# Tuning a nanobody against an S24/S26 family peptidase

The target was an S24/S26 family peptidase from Bacteroidales.

Target sequence: MAVREIPNNMFFTNVKHIIDSGNSVELRIKGTSMYPTLLNGKHKVVLIPYQKQYLQVGSIALFEYENKYILHRLKLVNGNQLVFQGDNLPSVREHVEEGNIVGIVEYIISPDGKITDCKKRRFFIKSKLWLPICQRYLWFIRKMKCFFIKAFAYKNQKGWNKE

Starting nanobody, numbered sequentially along the chain: EVKLVESGGGLVQPGGSLRLSCAASGFTFSRNLMGWYRQTPGKQRDLVADIPNNGSTRYGDSVKGRFTISRDNTKNTVYLQMNSLKPEDTAVYYCAAFPMSGDLYIYWGQGTQVTVSS

Computed backbone of the complex, before any changes:
């Protein structure tokens, strides 16, 4: 039973309808694609209707892509194409038409209740400066973890359990 | 406790009309997308119509132009006016509430039977 039997398509078509009607909607984050910016099951976001003046590089938006609904960050604009990418997905990008934007994240609500206004210059400055540093640090930690996991697995293959 | 109570179902001849009502309690009515779904045996529930607190109504393709959804926020009630009924409209009709915040799931009523036959 998904949060009491809500199919993903029904859930997001309802979200889309609420937003298209001029309302905001608050969603709890599911998945890890926006880590570390948005934590799975912990952060919430407030979505508002698409408005061109609110969408700029660094914005986070919900969009339709290949029969899915995805919440990622706008990385660049290439003509009529908007290019999105998850903060935790360095190898995957989405090429999206403006008409496929469902809503823009206005606020991020942290697990402790702190609210981040995603329209403020401070948000974009943090995203431009801080996020690449965090991503590089996490890449390094992940690489070291992979190294230790492989080294531990190799020792287990070569040696018998002594205890 | 969230409670959705449907009424107004019944037997009607083709071309006839029915008006369904759903009385809601136990939540902030104005903060919910209210809607009607219908289900025939062995099939999934299909959207018939929904209506946010403010903004555009939405209708399923097969009922567009024949059905009208409305809501009365002072009575915490959502309505479905069904005109020009056809035998294929025969189903159990469910009232639904979809919150715009909080935990994200749909509240369902128990359903009301609508039967269209000569």
């Amino acid at each position: 039973m998904a949060v009491r039997e809500i199919p993903n398509n029904m859930f997001f078509t309802n979200v889309k309808h609420i937003i298209d009607s001029g309302n905001s909607v608050e969603l709890r984050i599911k998945g890890t694609s926006m880590y570390p910016t948005l934590l799975n099951g912990k952060h919430k976001v407030v979505l508002i209707p698409y408005q061109k003046q609110y969408l700029q590089v660094g914005s986070i938006a919900l969009f339709e892509y290949e029969n899915k609904y995805i919440l990622h960050r706008l990385k660049l604009v290439n003509g009529n194409q908007l290019v999105f990418q998850g903060d935790n997905l360095p190898s995957v990008r989405e090429h999206v038409e403006e008409g496929n934007i469902v809503g823009i994240v206005e606020y991020i609500i942290s697990p402790d209740g702190k609210i981040t206004d995603c329209k403020k210059r401070r948000f974009f400055i943090k995203s431009k400066l801080w996020l690449p540093i965090c991503q590089r640090y996490l890449w390094f930690i992940r690489k070291m973890k992979c190294f230790f996991i492989k080294a531990f697995a190799y020792k287990n293959q070569k040696g018998w359990n002594k205890e | 406790e969230v409670k959705l109570v449907e009424s107004g179902g019944g037997l009607v001849q083709p071309g006839g009309s029915l008006r369904l009502s759903c009385a809601a309690s136990g939540f902030t009515f104005s903060r919910n997308l209210m809607g009607w779904y219908r289900q025939t045996p062995g099939k999934q529930r299909d959207l018939v119509a929904d209506i946010p607190n403010n903004g555009s109504t939405r209708y399923g393709d097969s009922v567009k132009g024949r059905f009208t959804i409305s809501r009365d926020n002072t009575k915490n009630t959502v309505y479905l006016q069904m005109n020009s009924l056809k035998p294929e409209d025969t189903a159990v009709y469910y009232c639904a509430a979809f919150p715009m915040s909080g935990d994200l799931y749909i509240y369902w009523g128990q359903g009301t039977q609508v039967t269209v036959s000569s």

All structures and outcomes here were computed rather than measured, with the effect of each replacement inferred from a prediction of the interface.

## Trial 1: R58A

Carrying R58A in the binder's CDR2, the predicted complex appeared far less stable than that of the starting design. The arginine had lain against target H17 while hydrogen bonding to target N14 and the backbone of T13, all on one helix.

Alanine has neither the reach nor the polar groups for that job. The variant could not be placed reliably on the target, which suggested that the arginine had been an anchor. The starting design remained the template, the best design so far and the base for the next replacement.

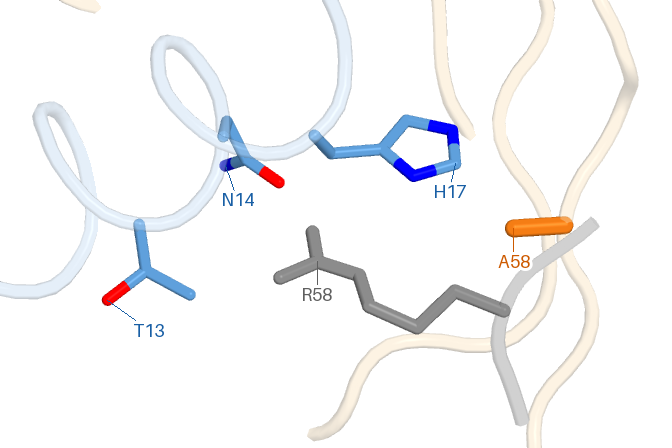
R58A beside target T13, N14 and H17, with the old side chain in gray, the new one in orange and target residues in blue. Only one of the repeated predictions is pictured each time, with dashes for its possible hydrogen bonds; the text follows the consensus of the predictions, so the two can differ.

## Trial 2: L104Q

Binding to the target under L104Q, in CDR3, was predicted to improve. Leucine had rested against target F11 and L27. Glutamine kept the F11 contact, gave up L27 and formed a hydrogen bond to target N8. Nearby, binder Y105 reached target E5, and binder I106 made a backbone hydrogen bond with target R4.

Glutamine can lay its methylene groups against a ring while offering its amide to a polar neighbor. That may have helped, though so may the adjustments farther along the loop. L104Q entered the template.

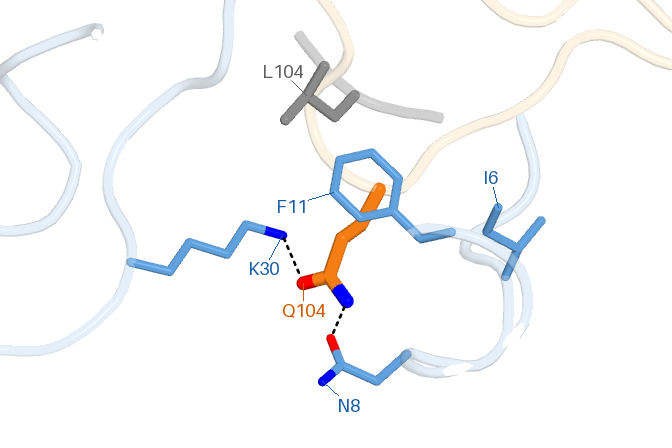
L104Q with the old binder laid onto the new pose, near target I6, N8, F11 and K30.

## Trial 3: P52T

The P52T variant, altered in CDR2, showed better predicted binding. In the template, proline had touched only target H17, whereas threonine touched both H17 and S21. Its neighbors also gained hydrogen bonds, binder N53 to target N23 and binder S56 to target H17, although binder Y105 lost contact with target R4 and E5.

Proline restricts the backbone, so threonine plausibly let the loop settle closer to this polar stretch of the target. P52T was carried forward.

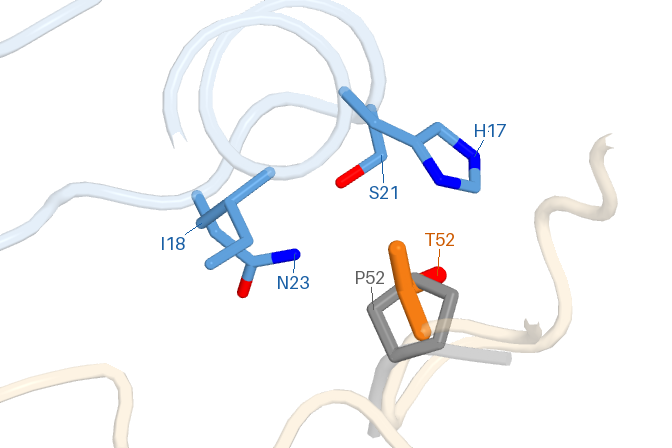
P52T alongside target H17, I18, S21 and N23.

## Trial 4: Y105L

With Y105L in CDR3, the modelled complex appeared about as stable as the template's. Tyrosine had leaned on target V3, near the N-terminus. Leucine did the same and also reached target E5, while binder Q104 recovered a hydrogen bond to target N8 that the current template lacked.

The added contacts brought no clear benefit, and the aromatic ring seemed unnecessary. The template kept Y105.

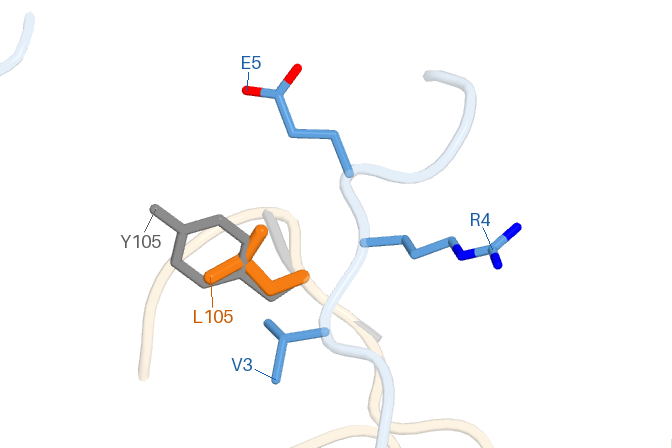
Y105L next to target V3, R4 and E5.

## Trial 5: Q104L

Predicted binding under Q104L, which restored the original CDR3 residue, was impaired. In this template glutamine had touched target F11 and K30 and hydrogen bonded to the latter. Leucine retained only F11, and a backbone hydrogen bond between binder W108 and target A2 also disappeared.

Glutamine had now beaten leucine in two backgrounds, with a different polar partner each time. A branched, purely nonpolar side chain seemed a poorer match for this partly polar spot. Q104 stayed.

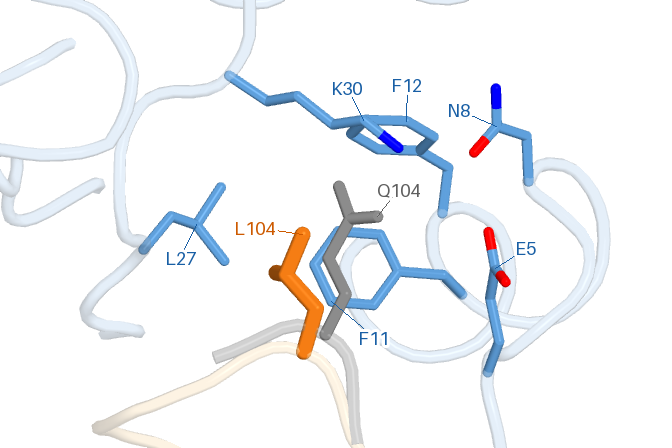
Q104L among target E5, N8, F11, F12, L27 and K30.

## Trial 6: F98T

The F98T variant, changed in CDR3, showed better computed binding. Phenylalanine had spread across target I6, F11, N14, V15 and I18. Threonine touched only F11 and N14, but added a hydrogen bond to N14.

The surroundings shifted too. Binder framework residue Y37 gained a hydrogen bond to target N14, binder G102 paired its backbone with that of target R28, and binder I106 met target M10. In exchange, binder S56 left target S21, and the hydrogen bonds from binder Q104 to target K30 and binder W108 to target A2 were lost.

A smaller, polar side chain probably suited the amide of target N14 better and let neighboring residues close in. F98T joined the template.

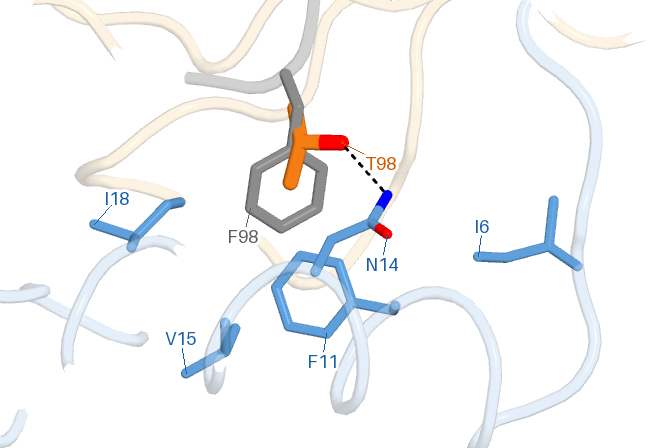
F98T facing target I6, F11, N14, V15 and I18.

## Trial 7: Y105K

Carrying Y105K in CDR3, the complex was predicted to be about as stable as the template's. Tyrosine had contacted target V3, while lysine only grazed target F11. Losing that contact and introducing a positive charge had no clear cost, suggesting that this side chain contributed little. The template was unchanged.

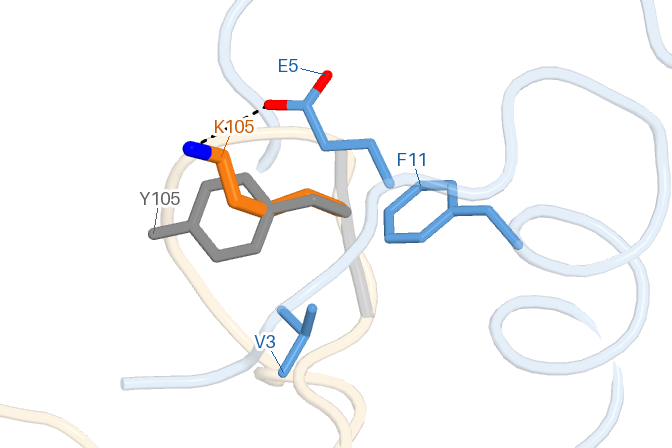
Y105K near target V3, E5 and F11.

## Trial 8: Y105F

Modelled binding under Y105F was preserved. Phenylalanine, which is tyrosine without the hydroxyl, traded the contact with target V3 for a faint brush with target R4 and F11. Aliphatic, charged and aromatic replacements had all fared alike here, as expected of a position at the rim of an interface. Y105 again stayed.

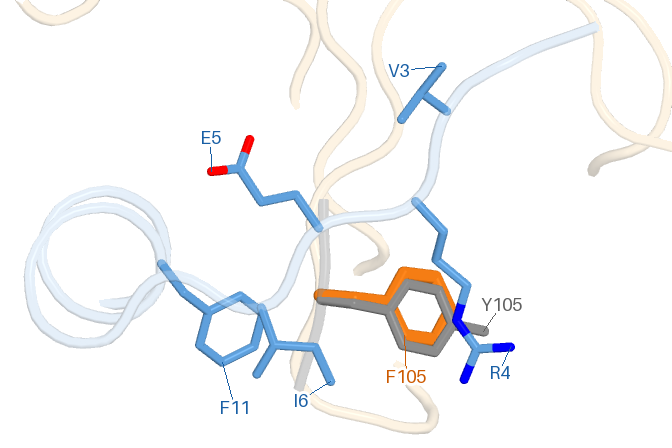
Y105F with target V3, R4, E5, I6 and F11.

## Trial 9: T98A

The T98A variant showed much poorer predicted binding. This CDR3 threonine had sat against target F11 and N14 and hydrogen bonded to N14, which alanine scarcely reached. Binder Q104 also lost target K30, and binder I106 lost target F11. New backbone hydrogen bonds from binder I106 and W108 to target R4 and A2, respectively, did not compensate.

Removing bulk therefore seemed an incomplete explanation for the gain from F98T. Threonine outperformed both a larger and a smaller nonpolar residue, probably because it combined a snug fit with a hydroxyl for target N14. The template kept T98.

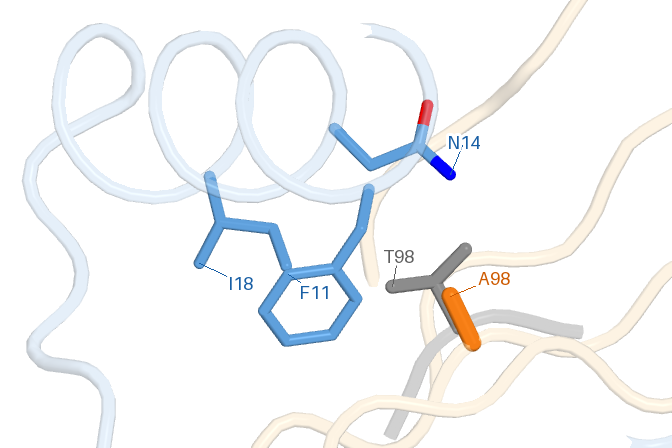
T98A opposite target F11, N14 and I18.

## Trial 10: Y107T

With Y107T at the end of CDR3, the computed complex appeared about as stable as the template's. Tyrosine had rested on target V3. The shorter threonine only skimmed target A2, V3 and R4, while binder I106 picked up a contact with target P7. The ring's hold on the target's N-terminal segment seemed dispensable, but with no clear gain the replacement was not kept.

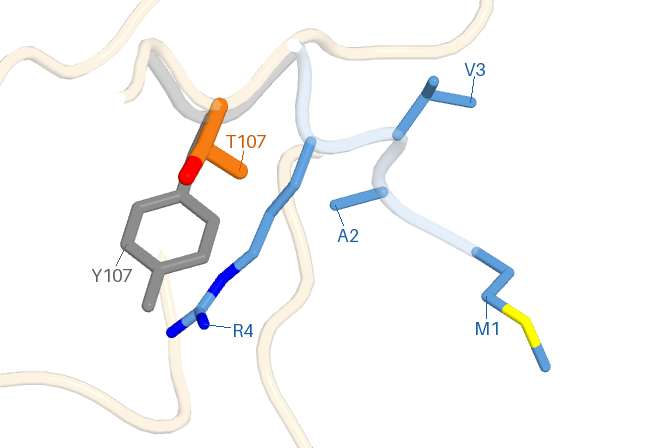
Y107T beside target M1, A2, V3 and R4.

## Trial 11: G102I

Binding under G102I, in CDR3, was predicted to be impaired. Glycine had formed backbone-to-backbone hydrogen bonds with E26 and R28 on a target strand. Isoleucine kept the E26 bond and touched target K44, but lost the R28 bond. The salt bridge from binder D103 to target R28 went too, as did the contacts of binder S101 with target E26 and binder Q104 with target K30.

Glycine permits close approaches and backbone angles that a bulky, beta-branched residue resists. Isoleucine probably disturbed the way the loop lay along the strand. G102 remained in the template.

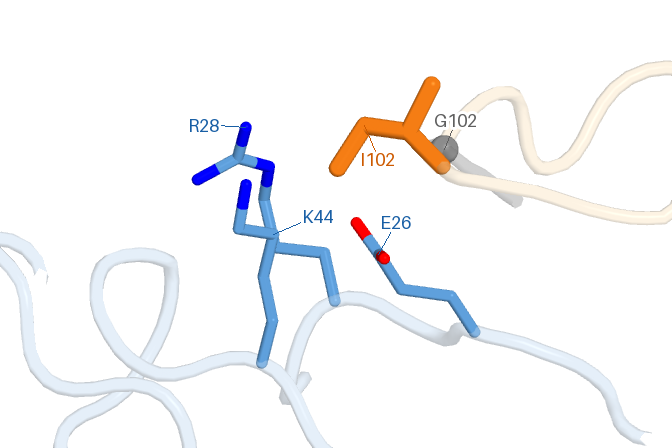
G102I with target E26, R28 and K44.

## Trial 12: Y107F

The Y107F variant showed essentially unchanged binding in the prediction. Where the CDR3 tyrosine had touched target V3, phenylalanine touched target A2. Together with Y107T, this suggested that neither the hydroxyl nor the ring mattered much. The template kept Y107.

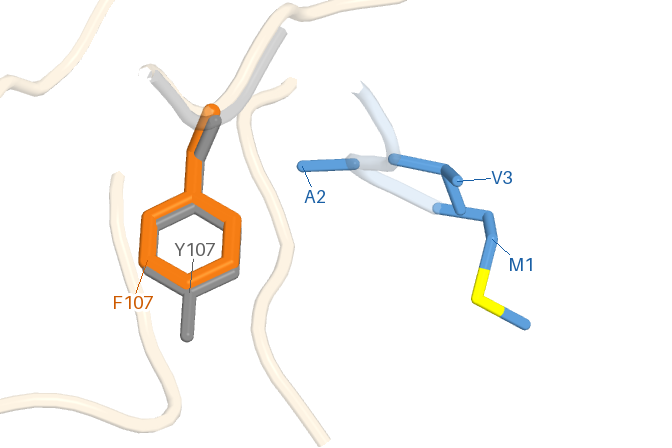
Y107F near target M1, A2 and V3.

## Trial 13: S101D

Carrying S101D in CDR3, the modelled complex appeared about as stable as the template's. Serine and aspartate both lay against target E26. An acid beside a glutamate might have been repelled, but no clear penalty emerged, perhaps because the binder held this strand largely through neighboring backbone atoms. S101 was retained.

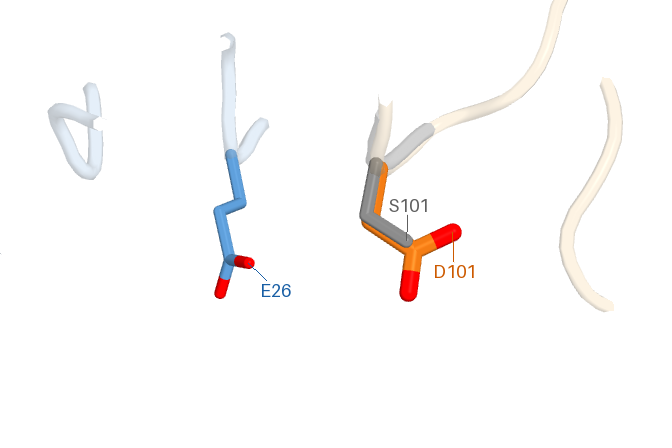
S101D next to target E26.

## Trial 14: Q104Y

Predicted binding under Q104Y was preserved. By now the CDR3 glutamine touched target F11, F12 and K30 and hydrogen bonded to the backbone of target R28. Tyrosine kept all of this and also pressed against target L27 and R28, but binder G102 lost its backbone bond to R28.

The broader contact and the lost bond may have offset each other. The template kept Q104.

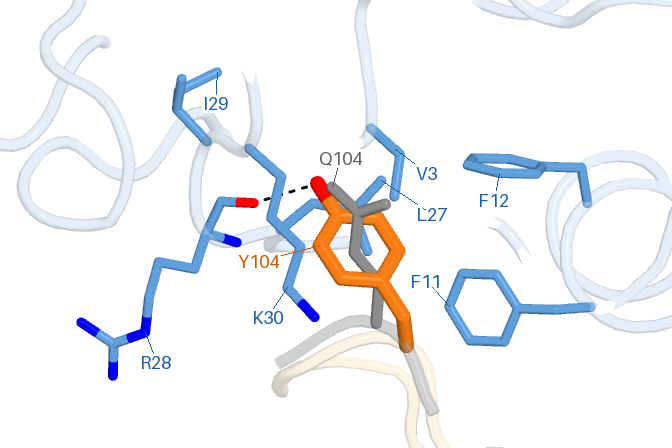
Q104Y among target residues including F11, F12, L27, R28 and K30.

## Trial 15: Q104G

The Q104G variant showed roughly unchanged computed binding. Glycine gave up glutamine's contacts and made only glancing ones with target E5, I6, P7 and F11, while binder S101 gained a hydrogen bond to target E26.

The contacts did not readily explain why removing the side chain was tolerated. The earlier advantage of glutamine may have owed more to removing leucine than to any particular hydrogen bond, although leucine was compared only in earlier templates. Q104G was not carried forward.

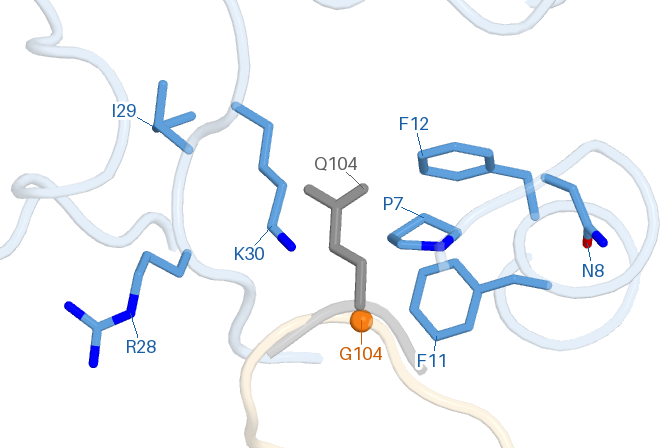
Q104G with target residues including P7, N8, F11, F12, R28 and K30.

## Trial 16: L33V

With L33V in CDR1, the predicted complex appeared far less stable than the template's. Leucine had spanned target N14 and I18, about one helical turn apart, whereas valine reached only I18.

Valine is also hydrophobic, but it is a carbon shorter and branches closer to the backbone. The large penalty suggested that this position depended on leucine's reach and shape. L33 stayed.

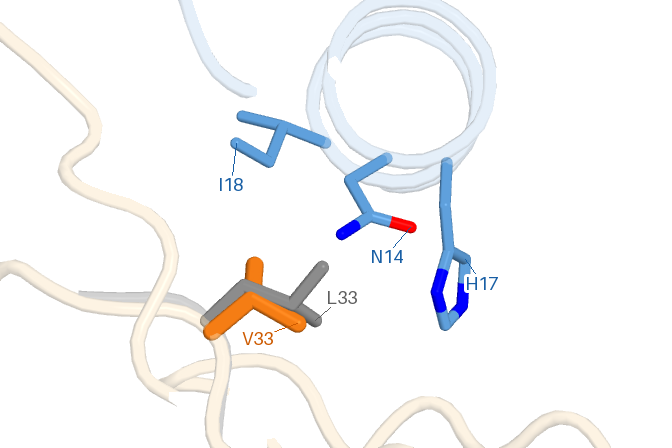
L33V facing target N14, H17 and I18.

## The resulting design

The best design combined P52T, F98T and L104Q, and was predicted to bind far better than the starting nanobody, with a confidently modelled interface.

Final sequence: EVKLVESGGGLVQPGGSLRLSCAASGFTFSRNLMGWYRQTPGKQRDLVADITNNGSTRYGDSVKGRFTISRDNTKNTVYLQMNSLKPEDTAVYYCAATPMSGDQYIYWGQGTQVTVSS

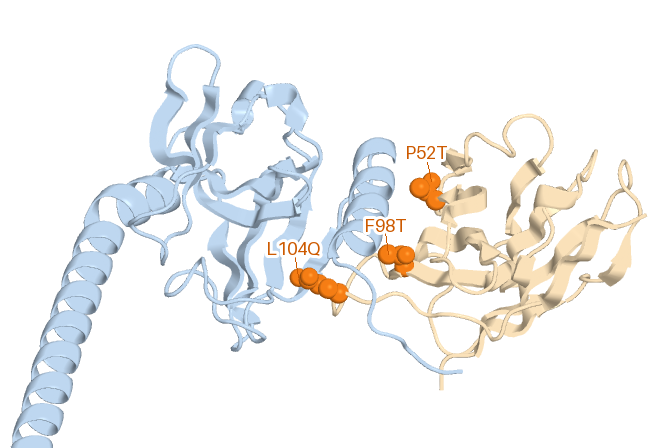
The whole final complex, with the target in pale blue, the binder in pale orange and the side chains that differ from the start as orange spheres.

## What this target wants from a binder

The predictions favored a close, partly polar fit to the target helix around N14, H17 and I18. On the binder, that meant a long hydrogen-bonding arginine at 58, leucine's hydrophobic reach at 33, and a compact, hydroxyl-bearing threonine at 98. Threonine was also preferred to proline at 52, amid the CDR2 residues that hydrogen bonded to target H17, S21 and N23.

Along the target strand from E26 to R28, the predictions favored backbone pairing with CDR3, with glycine at binder position 102 and an accompanying salt bridge from binder D103 to target R28. Binder position 104 accepted glutamine, tyrosine or glycine, and positions 101, 105 and 107 tolerated every replacement tried without a clear gain.

The choices to avoid, by these predictions, were above all the shortened side chains at binder positions 33, 58 and 98: valine at the first and alanine at the other two. Also disfavored were a bulky phenylalanine at 98, a branched isoleucine at 102 and leucine at 104.